Researcher: The target is a bacterial antibiotic biosynthesis monooxygenase, and the site is a patch of its helices and loops. The design is a 73-residue minibinder.

Target: MIARLWRGWVRTTDRAAYVDYIERTGMAEYRRTPGNHGAWMLARDLEDGRTEIVTLSFWASRDAIRGFAGDDIERAVFYPDDDRYLVDRETTVTHYEVVADAG

Starting binder: SSAYMPALRRVRRKAMDLVRRIRRMKAAGEDPAERDRLIPASMELIAEARAHLGGKAANEVRQLLNATFNEPQ

In silico complex, binder last:
Amino acid sequence: MIARLWRGWVRTTDRAAYVDYIERTGMAEYRRTPGNHGAWMLARDLEDGRTEIVTLSFWASRDAIRGFAGDDIERAVFYPDDDRYLVDRETTVTHYEVVADAG
Amino acid sequence: SSAYMPALRRVRRKAMDLVRRIRRMKAAGEDPAERDRLIPASMELIAEARAHLGGKAANEVRQLLNATFNEPQ
Repeated sequence: MIARLWRGWVRTTDRAAYVDYIERTGMAEYRRTPGNHGAWMLARDLEDGRTEIVTLSFWASRDAIRGFAGDDIERAVFYPDDDRYLVDRETTVTHYEVVADAG
Repeated sequence: SSAYMPALRRVRRKAMDLVRRIRRMKAAGEDPAERDRLIPASMELIAEARAHLGGKAANEVRQLLNATFNEPQ
């Protein structure tokens, strides 16, 4: 199992709208991709007026991730209104081998 | 399978229709209400492509539609 992690930042005043937008775009696509084993969107409001967003998703294999992200799985996947919301973003993603879990 | 080519033709036709609608919206000044209709329609086509044609086709549709949304005026 492989974890896929991405970070981006939005204005805190946009947090609710961004979450709704990603639920209708990226999160919906995760649910429809074979080999996705779950996805979470995490948020942390910072003191500078930004909110840090993390998307954390779990995948059966690198081949399953290719079915979502394309051949270069290290590149982040973006949607049409990301530039409206994101004031900063990772353009690459981090993958981790899942080596243990508490069930 | 015999269902693959009809699905491919259908998805391609719908993609061209969406490209035209997105371009028309952009030429008309990027109405937010039309944008709010076109993004979900794009997600539905990506899902249809994935379900009938697989992940590679879904990725190609997503990339095409995203590029169309981001075309310079």

Modeller: Binder helices 2 and 3 face the target's helical stretch from Y21 to R32 and its segment from R66 to Y85, which offers backbone groups, the P80 ring and acidic D81. Every structure and outcome here reflects a computed prediction rather than a laboratory measurement.

Researcher: What happens in the first trial, E30D+S42N+N59Q?

Modeller: Binder E30 and S42 have no lasting contacts, while N59 hydrogen-bonds to the backbone of target R66. The combination is predicted to be helpful and becomes the working design. Q59 bonds to the backbones of target R66, G67 and G70, and binder D36 gains a salt bridge to target R24. Glutamine's reach may contribute, though no replacement is isolated.

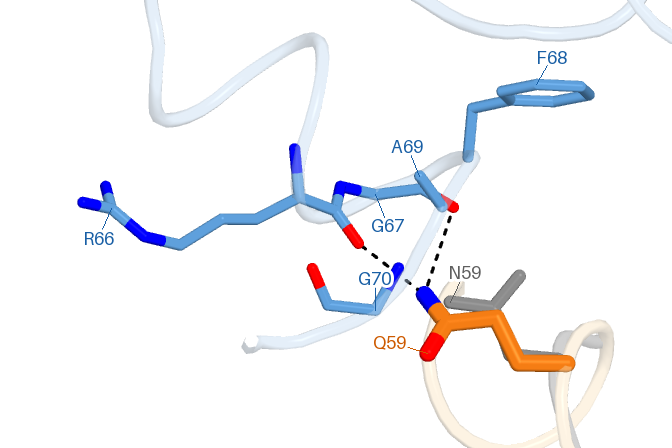
N59Q beside target R66 to G70, with the old side chain gray, the new orange and target residues blue. Dashes in these pictures mark polar contacts in a single prediction; a bond that most other predictions lack is treated as absent in the text.

Researcher: And Q59E+R62T+F69E?

Modeller: Q59 holds those backbone bonds, R62 pairs with target E29 and touches F68, V77 and Y79, and F69 rests on target P80. This set is predicted to be very harmful. E59 pairs with target R75, T62 meets Y79 and P80, and E69 approaches D81. Lost bonds and repulsion between acids may share the blame.

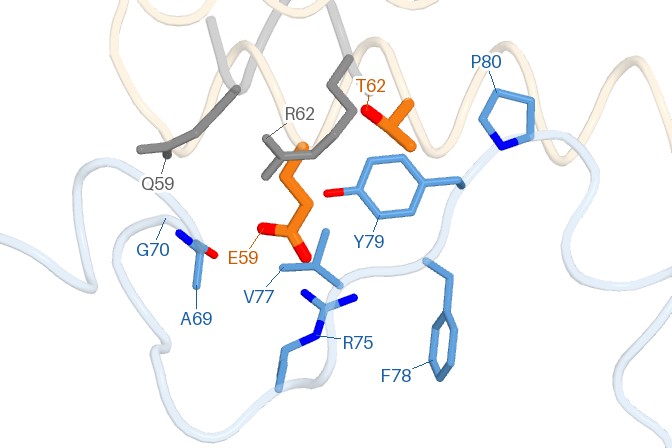
R62T+Q59E near target R75, Y79 and P80.

Researcher: What about E34V, in helix 2?

Modeller: E34 has no regular target partner. The replacement is predicted to be harmless but brings no gain, so it is dropped. Valine also stays clear, which probably explains this.

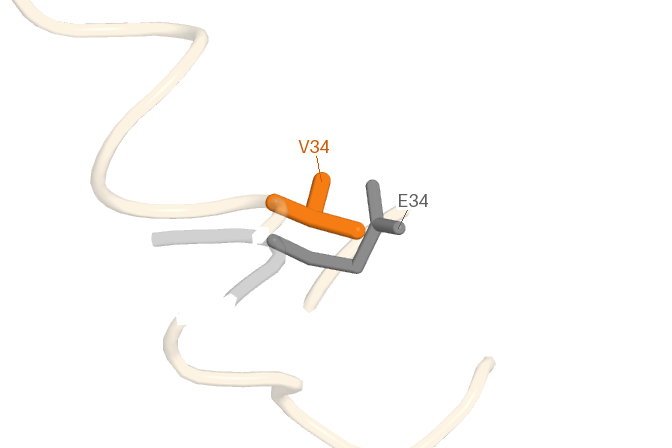
E34V, with no target residue close enough to draw.

Researcher: How does I46R+N66D+F69K fare?

Modeller: I46 lies against target E29, N66 bonds to target F78's backbone, and both N66 and F69 touch P80. The prediction is that this is severely harmful. No reliable placement emerges, so contacts cannot identify the cause.

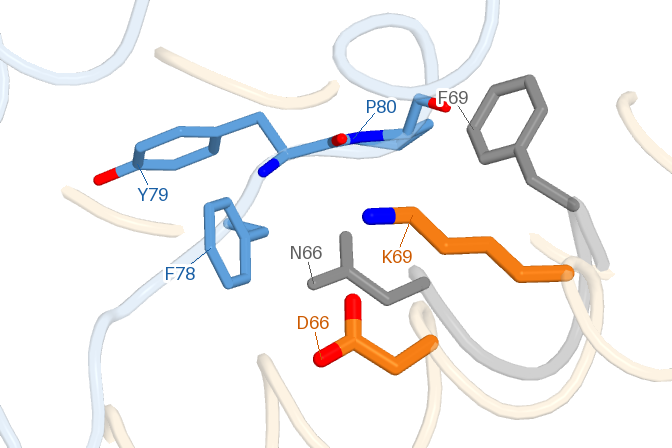
F69K+N66D overlaid on the earlier pose, by target F78, Y79 and P80.

Researcher: What does R62S do, in helix 3?

Modeller: R62 forms a salt bridge with target E29, bonds to F68's backbone and leans on V77 and Y79. Serine is predicted to be helpful and joins the working design. It bonds to target F78's backbone, while binder I46 shifts to P80 and D36 trades target R24 for R84 as its salt-bridge partner. A small side chain may let the binder settle better, although threonine here belongs to a harmful combination.

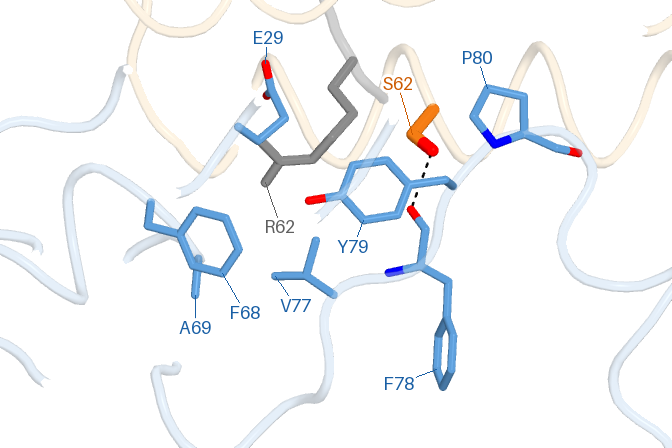
R62S among target E29, F68, F78 and Y79.

Researcher: And I39P?

Modeller: I39 sits against target Y21 and R24. Proline here is predicted to be very harmful. It touches the same pair, so those contacts offer no explanation. Lacking a backbone amide hydrogen, proline probably destabilizes helix 2.

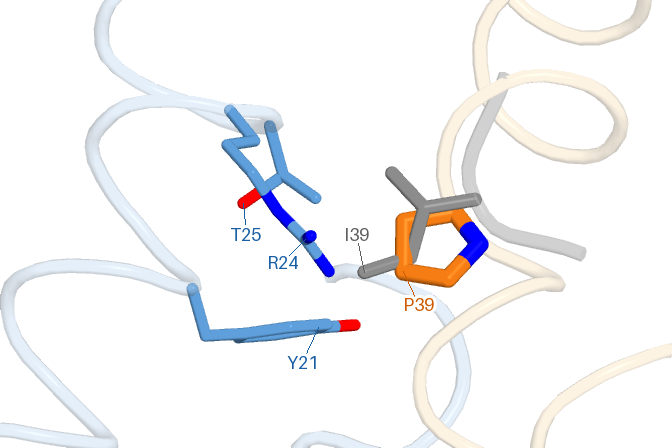
I39P facing target Y21, R24 and T25.

Researcher: What comes of A58L?

Modeller: A58, in helix 3, makes no persistent target contact. The replacement is predicted to be highly harmful, leaving the binder's position uncertain. Extra bulk might hinder this design's close approach, but no contacts confirm that.

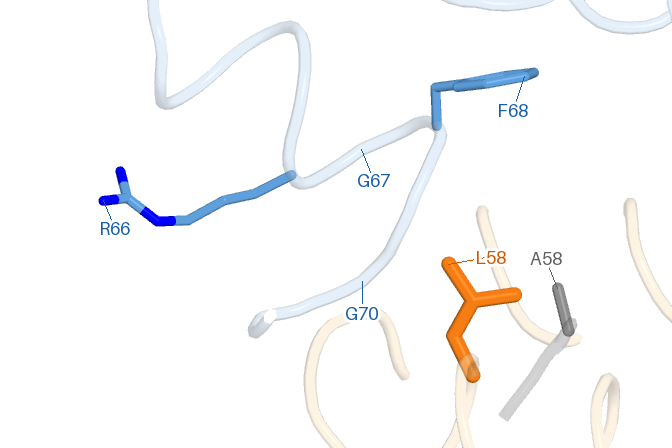
A58L near target R66, G67, F68 and G70.

Researcher: How about G55A?

Modeller: G55 only grazes target R66 to G70. Alanine is predicted to be neutral and is not kept. It skims the same stretch, suggesting room for a methyl group.

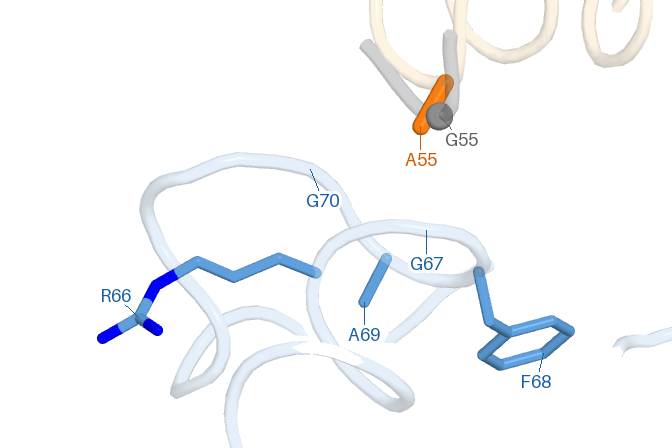
G55A alongside target R66 to G70.

Researcher: What follows from N66H?

Modeller: N66 now touches target P80 and bonds to its backbone. Histidine is predicted to be strongly harmful. It still touches P80 but bonds to target D83 instead, and binder D36 swings from R84 back to R24. The ring may fit less well than a compact amide.

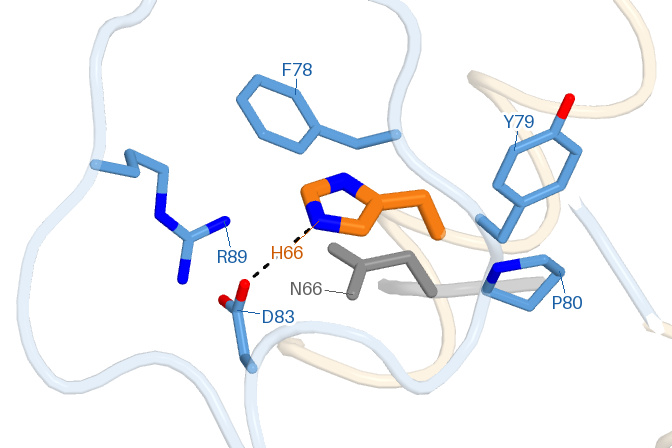
N66H beside target P80 and D83.

Researcher: And the reversal Q59N?

Modeller: In the working design, Q59 leans on target V77. Reverting is predicted to be harmless, without benefit, so glutamine stays. Asparagine bonds to target A69's backbone, and either amide seems adequate in this setting.

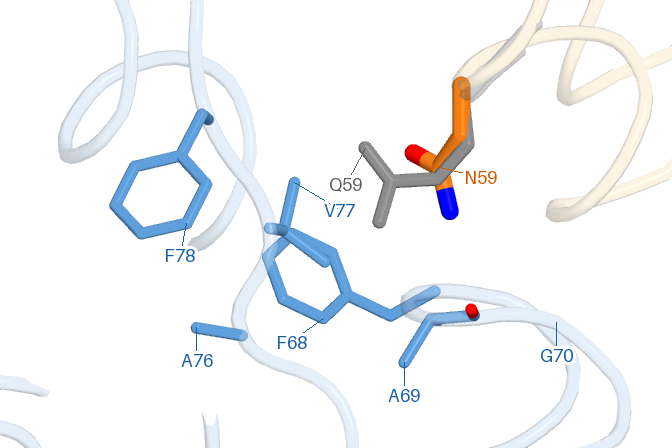
Q59N near target A69 and V77.

Researcher: What does L65R bring?

Modeller: L65 rests against target P80. Arginine is predicted to be very harmful, and the complex has no dependable arrangement. A charged group probably substitutes poorly for leucine against that nonpolar ring.

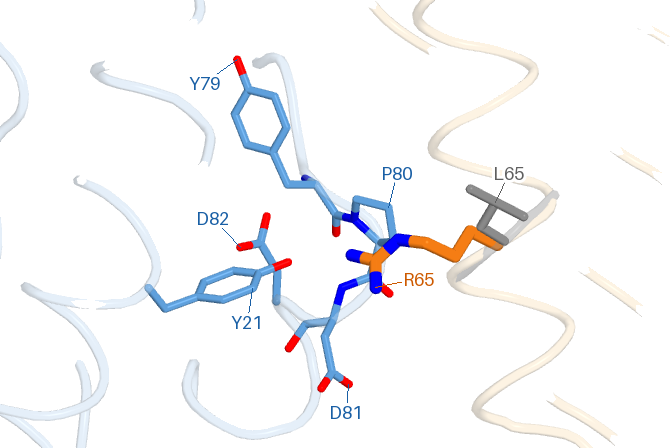
L65R overlaid on the earlier pose, near target Y79, P80 and D81.

Researcher: What about K56D?

Modeller: K56, in helix 3, just brushes target G70. This replacement is predicted to be helpful and enters the working design. D56 fits against G70 and bonds to target D71's backbone, which apparently outweighs bringing two acids close.

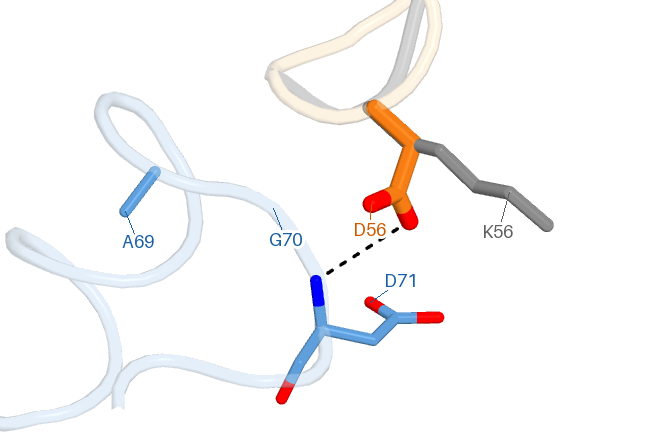
K56D beside target A69, G70 and D71.

Researcher: How does K26L+A58L+S62R compare?

Modeller: K26, in helix 1, and A58 lack stable target contacts, while S62 bonds to target F78's backbone. The trio is predicted to be harmful. L26 stays clear, L58 meets target F68, and R62 regains E29, while binder D36 loses its links to R24 and R84. Leucine can thus be accommodated at 58 in this setting. Undoing the helpful serine plausibly contributes to the setback.

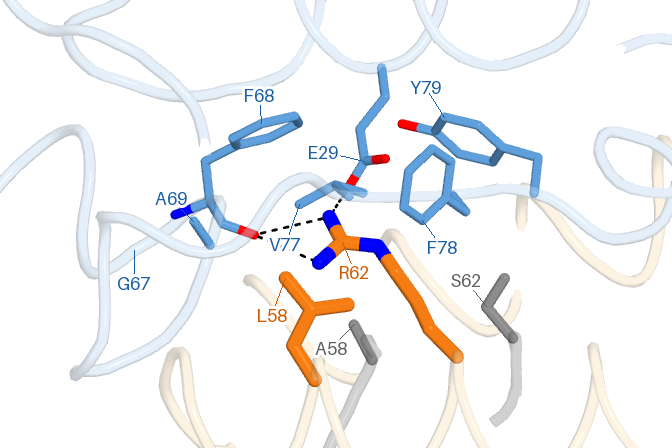
S62R+A58L with target E29, F68, V77 and F78.

Researcher: And R35T?

Modeller: R35, in helix 2, forms a salt bridge with target D81. Threonine is predicted to be severely harmful. Short and uncharged, it hardly reaches target D81 or R84, so the lost charge pair is the likely cause.

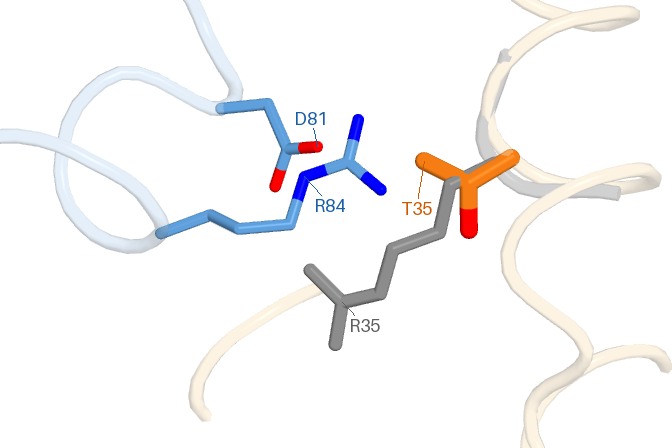
R35T near target D81 and R84.

Researcher: What happens with E60R?

Modeller: E60, in helix 3, has no consistent target contact. The charge reversal is predicted to be harmless, with no advantage, and is left out. Arginine finds no partner either, presumably why little changes.

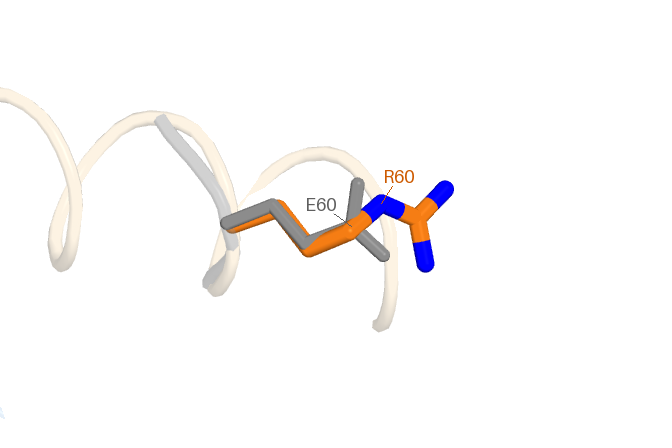
E60R, with no target residue within drawing range.

Researcher: What about R35N+D36W+I39D?

Modeller: R35 pairs with target D81, D36 links to R24 and R84, and I39 contacts Y21 and R24. Together these replacements are predicted to be very harmful. None of the new residues holds a contact. Binder E34 and R37 pair with target R84 and D81 respectively, apparently too little to compensate.

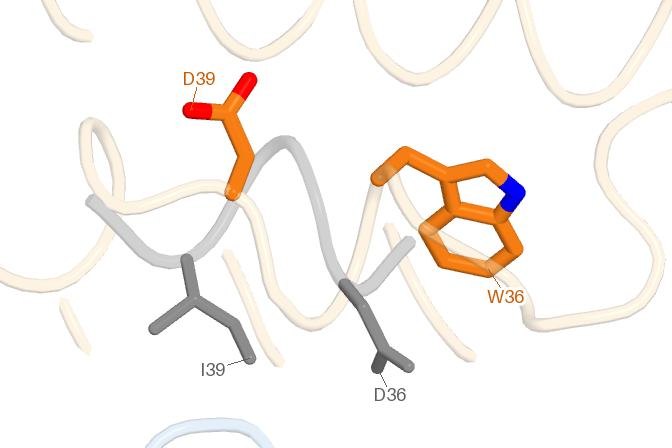
D36W+I39D, with the old binder overlaid on the new pose and no target residue near enough to draw.

Researcher: Which design comes out best?

Modeller: The one carrying E30D+S42N+K56D+N59Q+R62S, which is predicted to be far better than the start and has a confidently modelled interface.

Final binder: SSAYMPALRRVRRKAMDLVRRIRRMKAAGDDPAERDRLIPANMELIAEARAHLGGDAAQEVSQLLNATFNEPQ

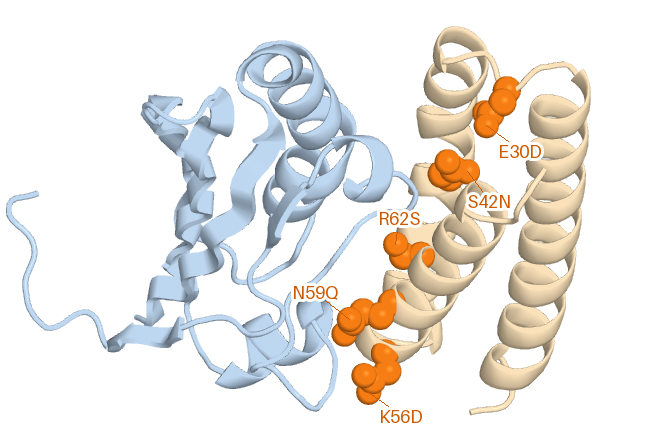
The final complex, with the target pale blue, the binder pale orange and changed side chains as orange spheres.

Researcher: What does this target want from a binder?

Modeller: On binder helix 2, the predictions favor complementary charges, most clearly R35 against target D81, alongside D36 against R84 and R50 against E29. Nonpolar side chains fill in between, with I39 on target Y21 and R24, M43 on T25 and Y79, and I46 on P80. Of these, only positions 35 and 39 are tested singly.

On helix 3, they favor polar groups that bond to the target's backbone: D56 to D71, an amide at 59 to A69, small S62 to F78, and N66 to P80. Binder L65 and F69 add nonpolar cover around target P80.

They disfavor losing the arginine at 35, proline at 39, arginine at 62 or 65, and histidine at 66. Leucine at 58 is also best avoided, and charges at 69 are suspect, though seen only in combinations. Positions 34 and 60 appear tolerant, and 55 accepts glycine or alanine.